User: The target is the bacterial divalent-cation tolerance protein CutA.

Target sequence: MGANCSEVVVFVTAATAEEAERLGLIIVESRLAACANVLNGIRSIFRWENKVNVENECLMLIKTTLERYPELEAVIRRHHSYSIPEIIALPVIAGSAPYLKWVRDETRK

Starting minibinder: SERAAIREVERIAREILAGKLDEMARMDNVEAGELLRAVVEEAVERFRELGGRLPERRAERAAARVFDEVLRDAREEYRRRNQ

Predicted structure:
Amino acid sequence: MGANCSEVVVFVTAATAEEAERLGLIIVESRLAACANVLNGIRSIFRWENKVNVENECLMLIKTTLERYPELEAVIRRHHSYSIPEIIALPVIAGSAPYLKWVRDETRK
Amino acid sequence: SERAAIREVERIAREILAGKLDEMARMDNVEAGELLRAVVEEAVERFRELGGRLPERRAERAAARVFDEVLRDAREEYRRRNQ
């Protein structure tokens, strides 16, 4: 079976649950994503200016395709509170065929 | 202190939003997200110009929380007036 991964999961961190839900609605309604899961209450631990910081944030798990990812990223950046938002895409190397087909079908223009 | 710095960002964000309440109450999600980005950028810029110091993400988060609070309150007030 090919290693040609057309579906991706995109991880996005948002400042608030309201922001994450707003972003999720924007990207799903425009067919840039098939689904966005919003996980509230994550703890982010990171170094900034030589100091370790702990923040309460919200995590989004976004299901879409590699084809749609560039526009997805641009839209998220335009509507995100952070100037440098955390947006990364990981390939789906395997999944249930009906589900992956649904992801592709729901992200066609 | 850090708490005082956070309160200063919050104060600035509220000032930026004070004249926009009716407009915000009627915004869809795309409009709200565009305003959010603009308000956060302006609030952080003003905070730095006043000599404020916070990690950028922390300042952005403080402004974003105020934005969402104000948006929610504006929408509730609009609904009350129009029931």
């Amino acid at each position: 079976m090919g290693a040609n991964c057309s579906e991706v999961v995109v991880f996005v961190t948002a400042a608030t649950a309201e922001e994450a839900e707003r972003l999720g609605l924007i990207i799903v309604e425009s067919r840039l994503a098939a689904c966005a899961n919003v996980l509230n209450g994550i703890r982010s631990i990171f170094r900034w200016e030589n100091k370790v910081n702990v923040e309460n944030e919200c995590l989004m798990l976004i299901k879409t395709t590699l084809e749609r990812y560039p526009e997805l990223e641009a839209v998220i950046r335009r509507h995100h509170s952070y100037s440098i938002p955390e947006i990364i895409a990981l390939p789906v190397i395997a999944g249930s065929a009906p589900y992956l087909k649904w992801v592709r079908d729901e992200t066609r223009k | 202190s850090e708490r005082a710095a956070i309160r200063e960002v919050e104060r600035i964000a509220r000032e930026i939003l004070a004249g926009k309440l009716d407009e915000m109450a009627r915004m869809d999600n795309v409009e709200a997200g565009e305003l959010l980005r603009a308000v956060v950028e302006e609030a952080v810029e003003r905070f730095r110009e006043l000599g404020g110091r916070l990690p950028e993400r922390r300042a952005e988060r403080a402004a974003a929380r105020v934005f969402d609070e104000v948006l929610r309150d504006a929408r509730e007030e609009y609904r009350r007036r129009n029931q």

What is the site like?

Expert: It spans helices, strands and loops, facing the binder's second and third helices. All structures, gains, losses and neutral effects here are computed estimates, not measurements.

User: Each trial alters the reference, the best binder so far. Do serine in place of Gly33, lysine in place of Leu36, aspartate in place of Glu56 and lysine in place of Arg58 improve on the start?

Expert: No, a large step backward is predicted. Lys36 pairs with target Glu19 but sits beside the target's positive Arg22, and the shorter Asp56 loses a hydrogen bond to target Ser83. Either could contribute.

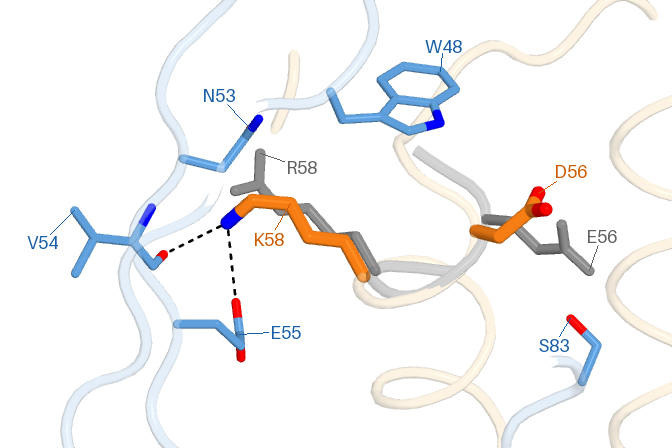
Lys58 and Asp56 (orange, replaced side chains gray) with target Trp48, Glu55 and Ser83 (blue). The close-ups each come from a single predicted structure, whose polar contacts are dashed; only those that persist from model to model count as bonds in the text.

User: Is binding worse with tryptophan in place of Val30?

Expert: No, it is predicted to be better, making this the reference. On helix 2, valine meets only target Ile26. Tryptophan also reaches target Val75, Arg78 and His79, probably burying more surface, and binder Glu34 gains a salt bridge to that arginine.

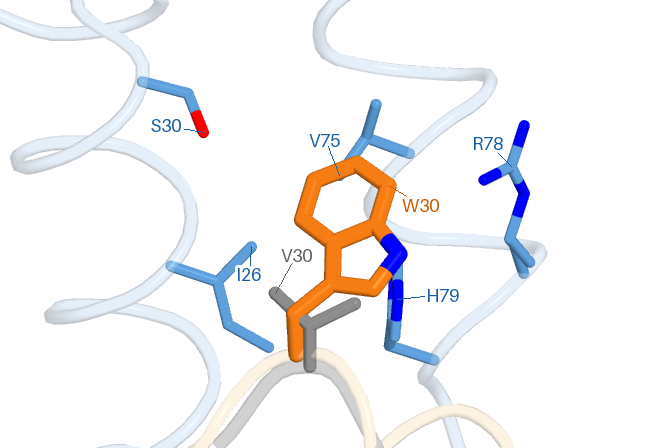
Tryptophan in place of Val30, with target Ile26, Val75, Arg78 and His79.

User: Would tyrosine in place of Glu56 compromise the hold?

Expert: Unlikely; the modelled hold stays about the same. This helix 3 tyrosine keeps the hydrogen bond to target Ser83 and leans against target Trp48, while binder Arg58 loses its bond to target Asn53. The reference stands.

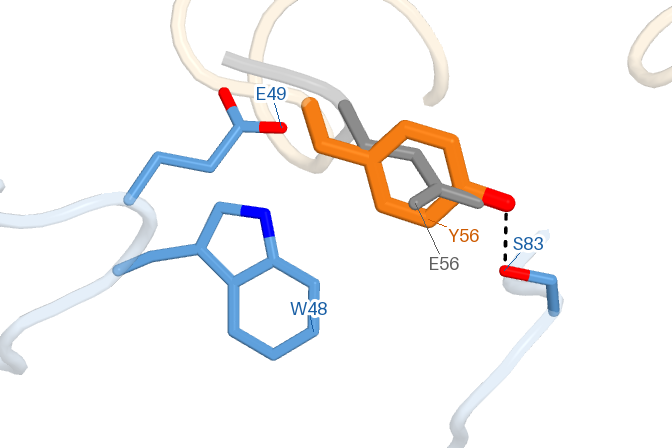
Tyrosine in place of Glu56, with target Trp48 and Ser83.

User: Are glycine in place of Ser1, lysine in place of Arg37, and glutamine in place of both Glu41 and Glu56 harmful?

Expert: No, they are predicted to be beneficial, and all carry forward. Lys37 hydrogen-bonds to the target backbone at Arg77, His80 and Tyr82, where arginine uses His80, Ser81 and Tyr82. Backbone carbonyls suit lysine's charged tip, but no substitution is isolated, and the other three make little or no contact.

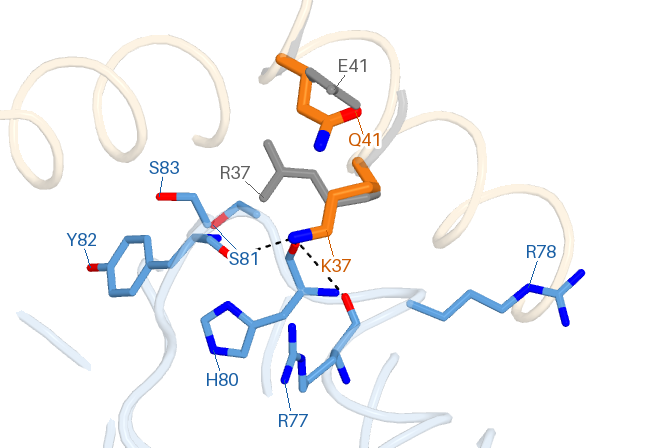
Substituted Lys37 and Gln41, with target Arg77, His80 and Tyr82.

User: Label lysine in place of Arg58, alone, as gain, loss or neutral.

Expert: Neutral, by prediction, so the reference stands. Lysine still touches target Asn53 and Glu55, though without the salt bridge.

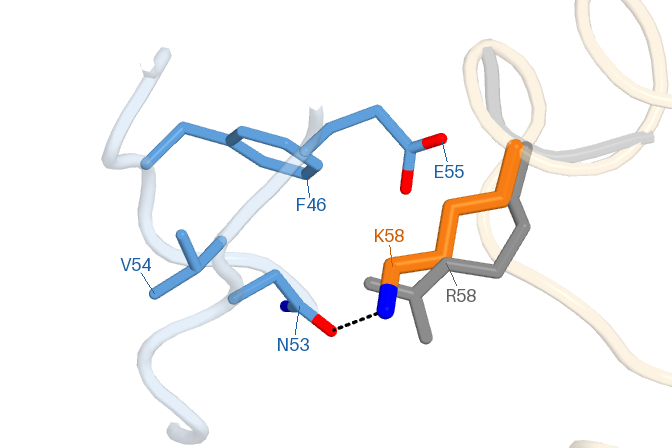
Lysine in place of Arg58, with target Asn53 and Glu55.

User: Would asparagine in place of Asp68 leave binding unaffected?

Expert: No, predicted binding drops. This helix 3 position keeps its bond to target Thr16, but its salt bridge with target Arg22 becomes an ordinary hydrogen bond, suggesting that the charge matters.

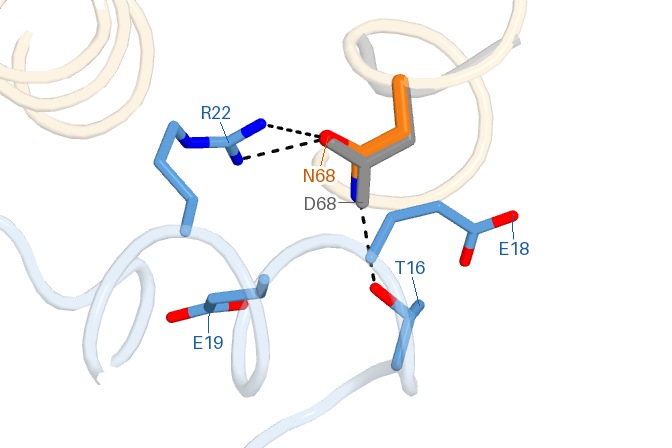
Asparagine in place of Asp68, with target Thr16 and Arg22.

User: Are leucine in place of Lys20, serine in place of Leu36, lysine in place of Arg58 and histidine in place of Arg61 an improvement?

Expert: Yes, a predicted improvement, and the new reference. His61 preserves arginine's bonds to the target backbone at Ala15 and Asn56. Lys58 pairs with target Glu55 and adds a backbone bond to target Val54, while binder Gln41 now reaches target Ser81 and Ser83. Ser36 only grazes the target and Leu20 has no lasting contact. The credit cannot be divided.

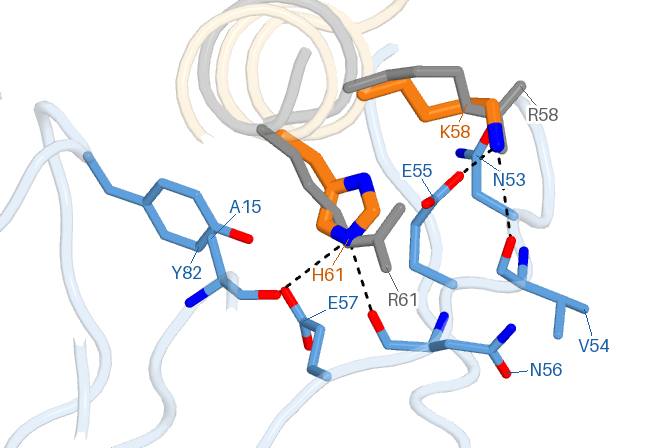
Substituted His61 and Lys58, with target Ala15, Val54, Glu55 and Asn56.

User: Is binding worse with tryptophan in place of Lys58?

Expert: Yes, it is predicted to be worse. The ring lies against target Phe46, Asn53 and Glu55, which apparently cannot repay the lost salt bridge and backbone bond.

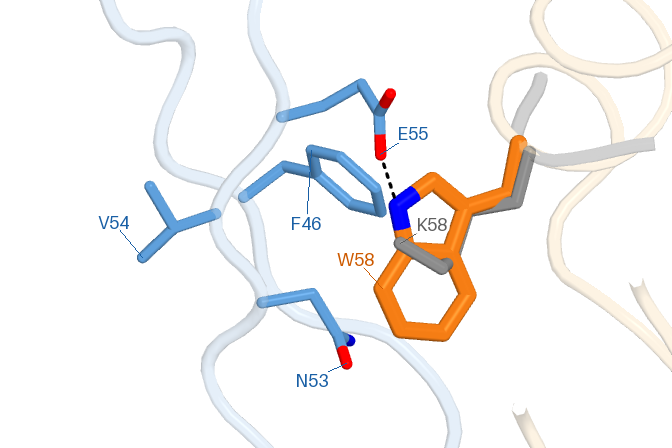
Tryptophan in place of Lys58, with target Phe46, Asn53 and Glu55.

User: Would arginine in place of Glu34, isoleucine in place of Arg48, tyrosine in place of Glu60 and lysine in place of Arg65 compromise the hold?

Expert: Yes, a weaker hold is expected. Arg34 turns attraction to target Arg78 into likely repulsion, and Tyr60 forfeits the hydrogen bonds to target Ser83. The other two hardly engage the target.

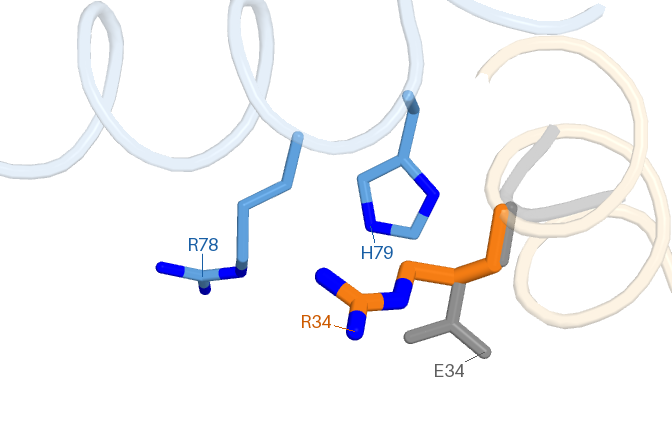
Arginine in place of Glu34, with target Arg78 and His79.

User: Are valine in place of Asn29, leucine in place of Gly33, tyrosine in place of Glu34 and serine in place of Lys37 harmful?

Expert: Yes, they are predicted to be very harmful. No reliable complex emerges, so new contacts cannot explain why. Crowding at binder position 33, or losing the polar contacts of Glu34 and Lys37, is plausible.

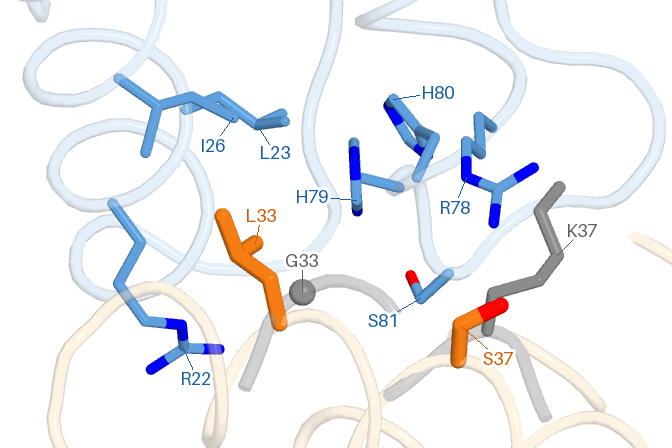
Substituted Ser37 and Leu33, with target Arg22, His79 and His80.

User: Is phenylalanine in place of Arg48 a gain, a loss or neutral?

Expert: Neutral, as modelled, and it is not kept. Neither side chain at this helix 2 position consistently meets the target.

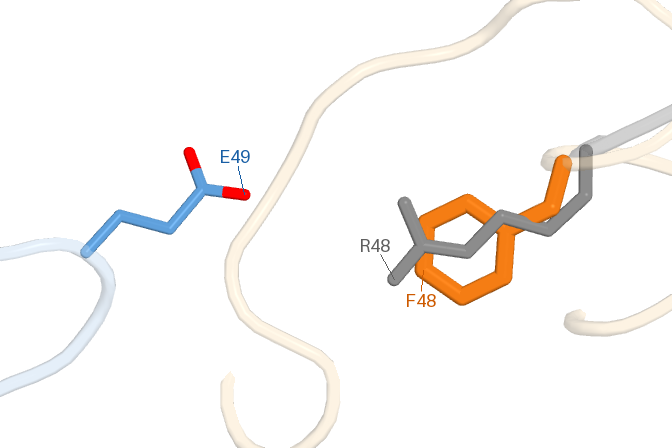
Phenylalanine in place of Arg48, with target Glu49.

User: Would glutamine in place of Val40 leave binding unaffected?

Expert: No, computed binding drops sharply. Valine rests on target Ser81. Glutamine adds a bond to that residue's backbone, but binder Gln41 loses its own, and binder Lys37 loses its bond to target Arg77. The longer, polar side chain may displace its neighbours.

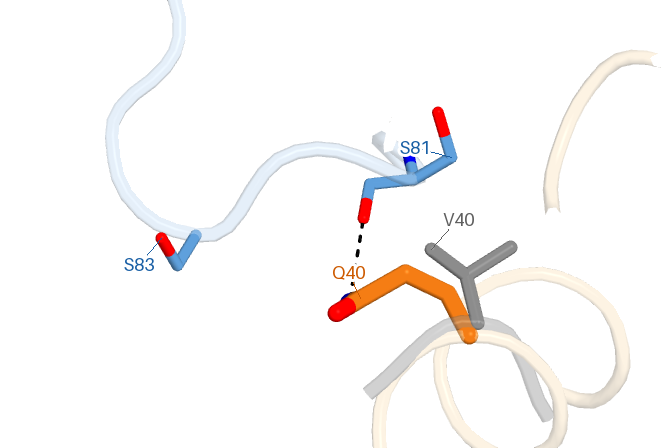
Glutamine in place of Val40, with target Ser81 and Ser83.

User: Is tyrosine in place of Arg48 an improvement?

Expert: No, it is predicted to be roughly equal, so arginine stays. The position again lacks stable target contact, though binder Gln56 gains a bond to target Ser83.

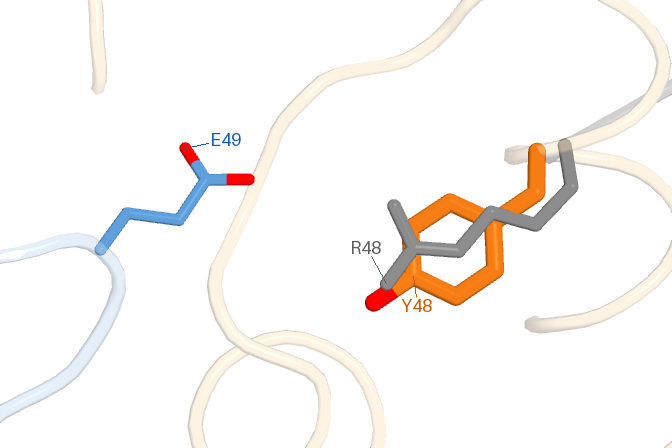
Tyrosine in place of Arg48, with target Glu49.

User: Is binding worse with methionine in place of Glu34, tryptophan in place of Gln41, glutamine in place of Glu60 and threonine in place of Ala64?

Expert: Yes, far worse in the prediction. Met34 cannot form the salt bridge with target Arg78, Trp41 loses touch with the target, and Gln60 drops the backbone bond to target Ser83. Thr64 adds a bond to target Ser81, apparently without compensating.

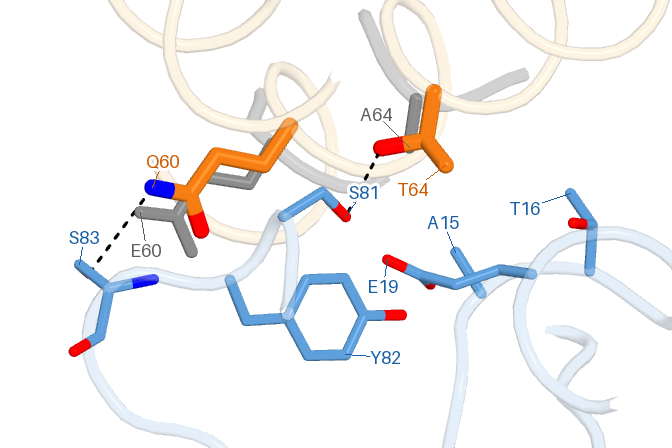
Substituted Gln60 and Thr64, with target Ser81, Tyr82 and Ser83.

User: Would arginine in place of both Gln41 and Ala64, glutamate in place of Gln56 and lysine in place of Arg57 compromise the hold?

Expert: Yes, severe weakening is predicted, with a complex too uncertain to interpret. In the reference, Arg57 lies against target Phe46 and Tyr82 and pairs with target Glu57. Lysine may do this poorly, or Arg64 may lack room.

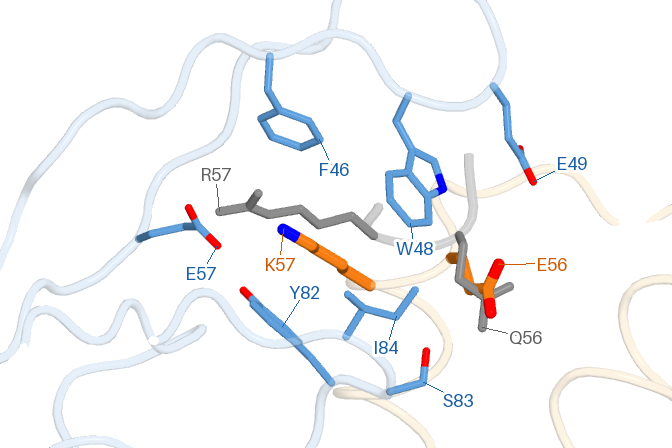
Substituted Lys57 and Glu56, with target Phe46, Trp48, Glu57 and Tyr82.

User: Are phenylalanine in place of Ala32, alanine in place of Leu54, and asparagine in place of both Phe67 and Asp68 harmful?

Expert: Yes, great harm is predicted. Phe32 settles against target Arg22, but Asn68 again removes the salt bridge there. Binder Leu54 and Phe67 scarcely engage the target, so replacing them might instead disturb the binder's fold.

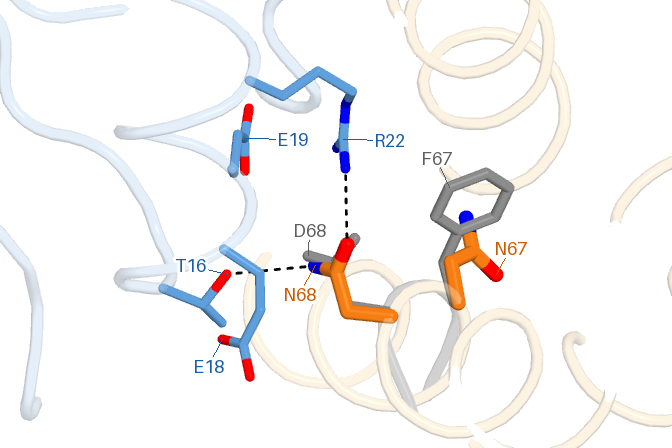
Substituted Asn68 and Asn67, with target Thr16, Glu18 and Arg22.

User: Label lysine in place of Ser36 as gain, loss or neutral.

Expert: A large predicted loss. Where serine makes only glancing contact, lysine pairs with target Glu19 but approaches target Arg22, as in the first trial. Binder Glu34, Lys37 and Gln41 also lose contacts, suggesting that repulsion or crowding unsettles helix 2.

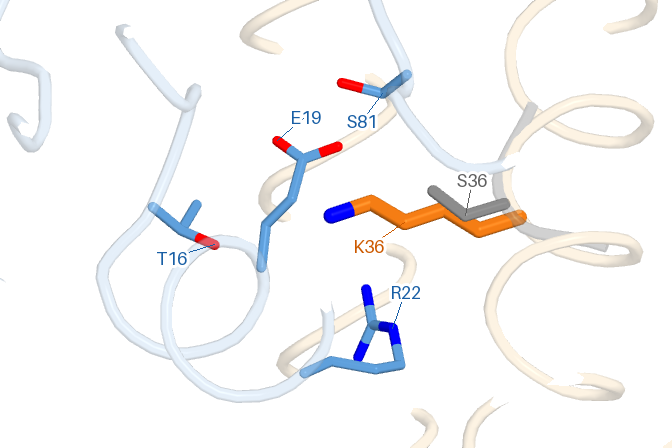
Lysine in place of Ser36, with target Glu19, Arg22 and Ser81.

User: Which design is best overall?

Expert: The seventh trial's, predicted to bind far better than the start. It carries Gly1, Leu20, Trp30, Ser36, Lys37, Gln41, Gln56, Lys58 and His61.

Final sequence: GERAAIREVERIAREILAGLLDEMARMDNWEAGELSKAVVQEAVERFRELGGRLPQRKAEHAAARVFDEVLRDAREEYRRRNQ

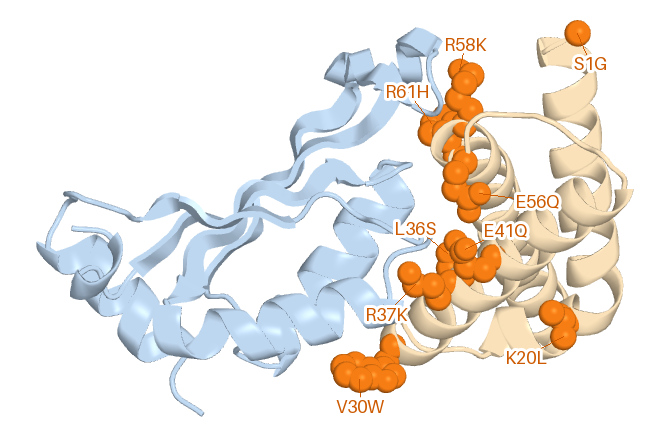
The final complex, target pale blue and binder pale orange, with substituted side chains as orange spheres.

User: What does this target want from a binder?

Expert: On helix 2, the predictions favor a large aromatic at 30 against target Ile26, Val75, Arg78 and His79, and compact valine at 40 against target Ser81. On helix 3, they favor lysine or arginine at 58 near target Glu55, and an acid at 68 for target Arg22.

Grouped substitutions give less certain support to acids at binder positions 34 and 60, arginine at 57, and donors to the target backbone at 37, 41 and 61. Position 48 tolerates aromatics without benefit. The predictions argue against lysine at 36, glutamine at 40, tryptophan at 58 and asparagine at 68, each of which makes a new contact while sacrificing an existing polar one.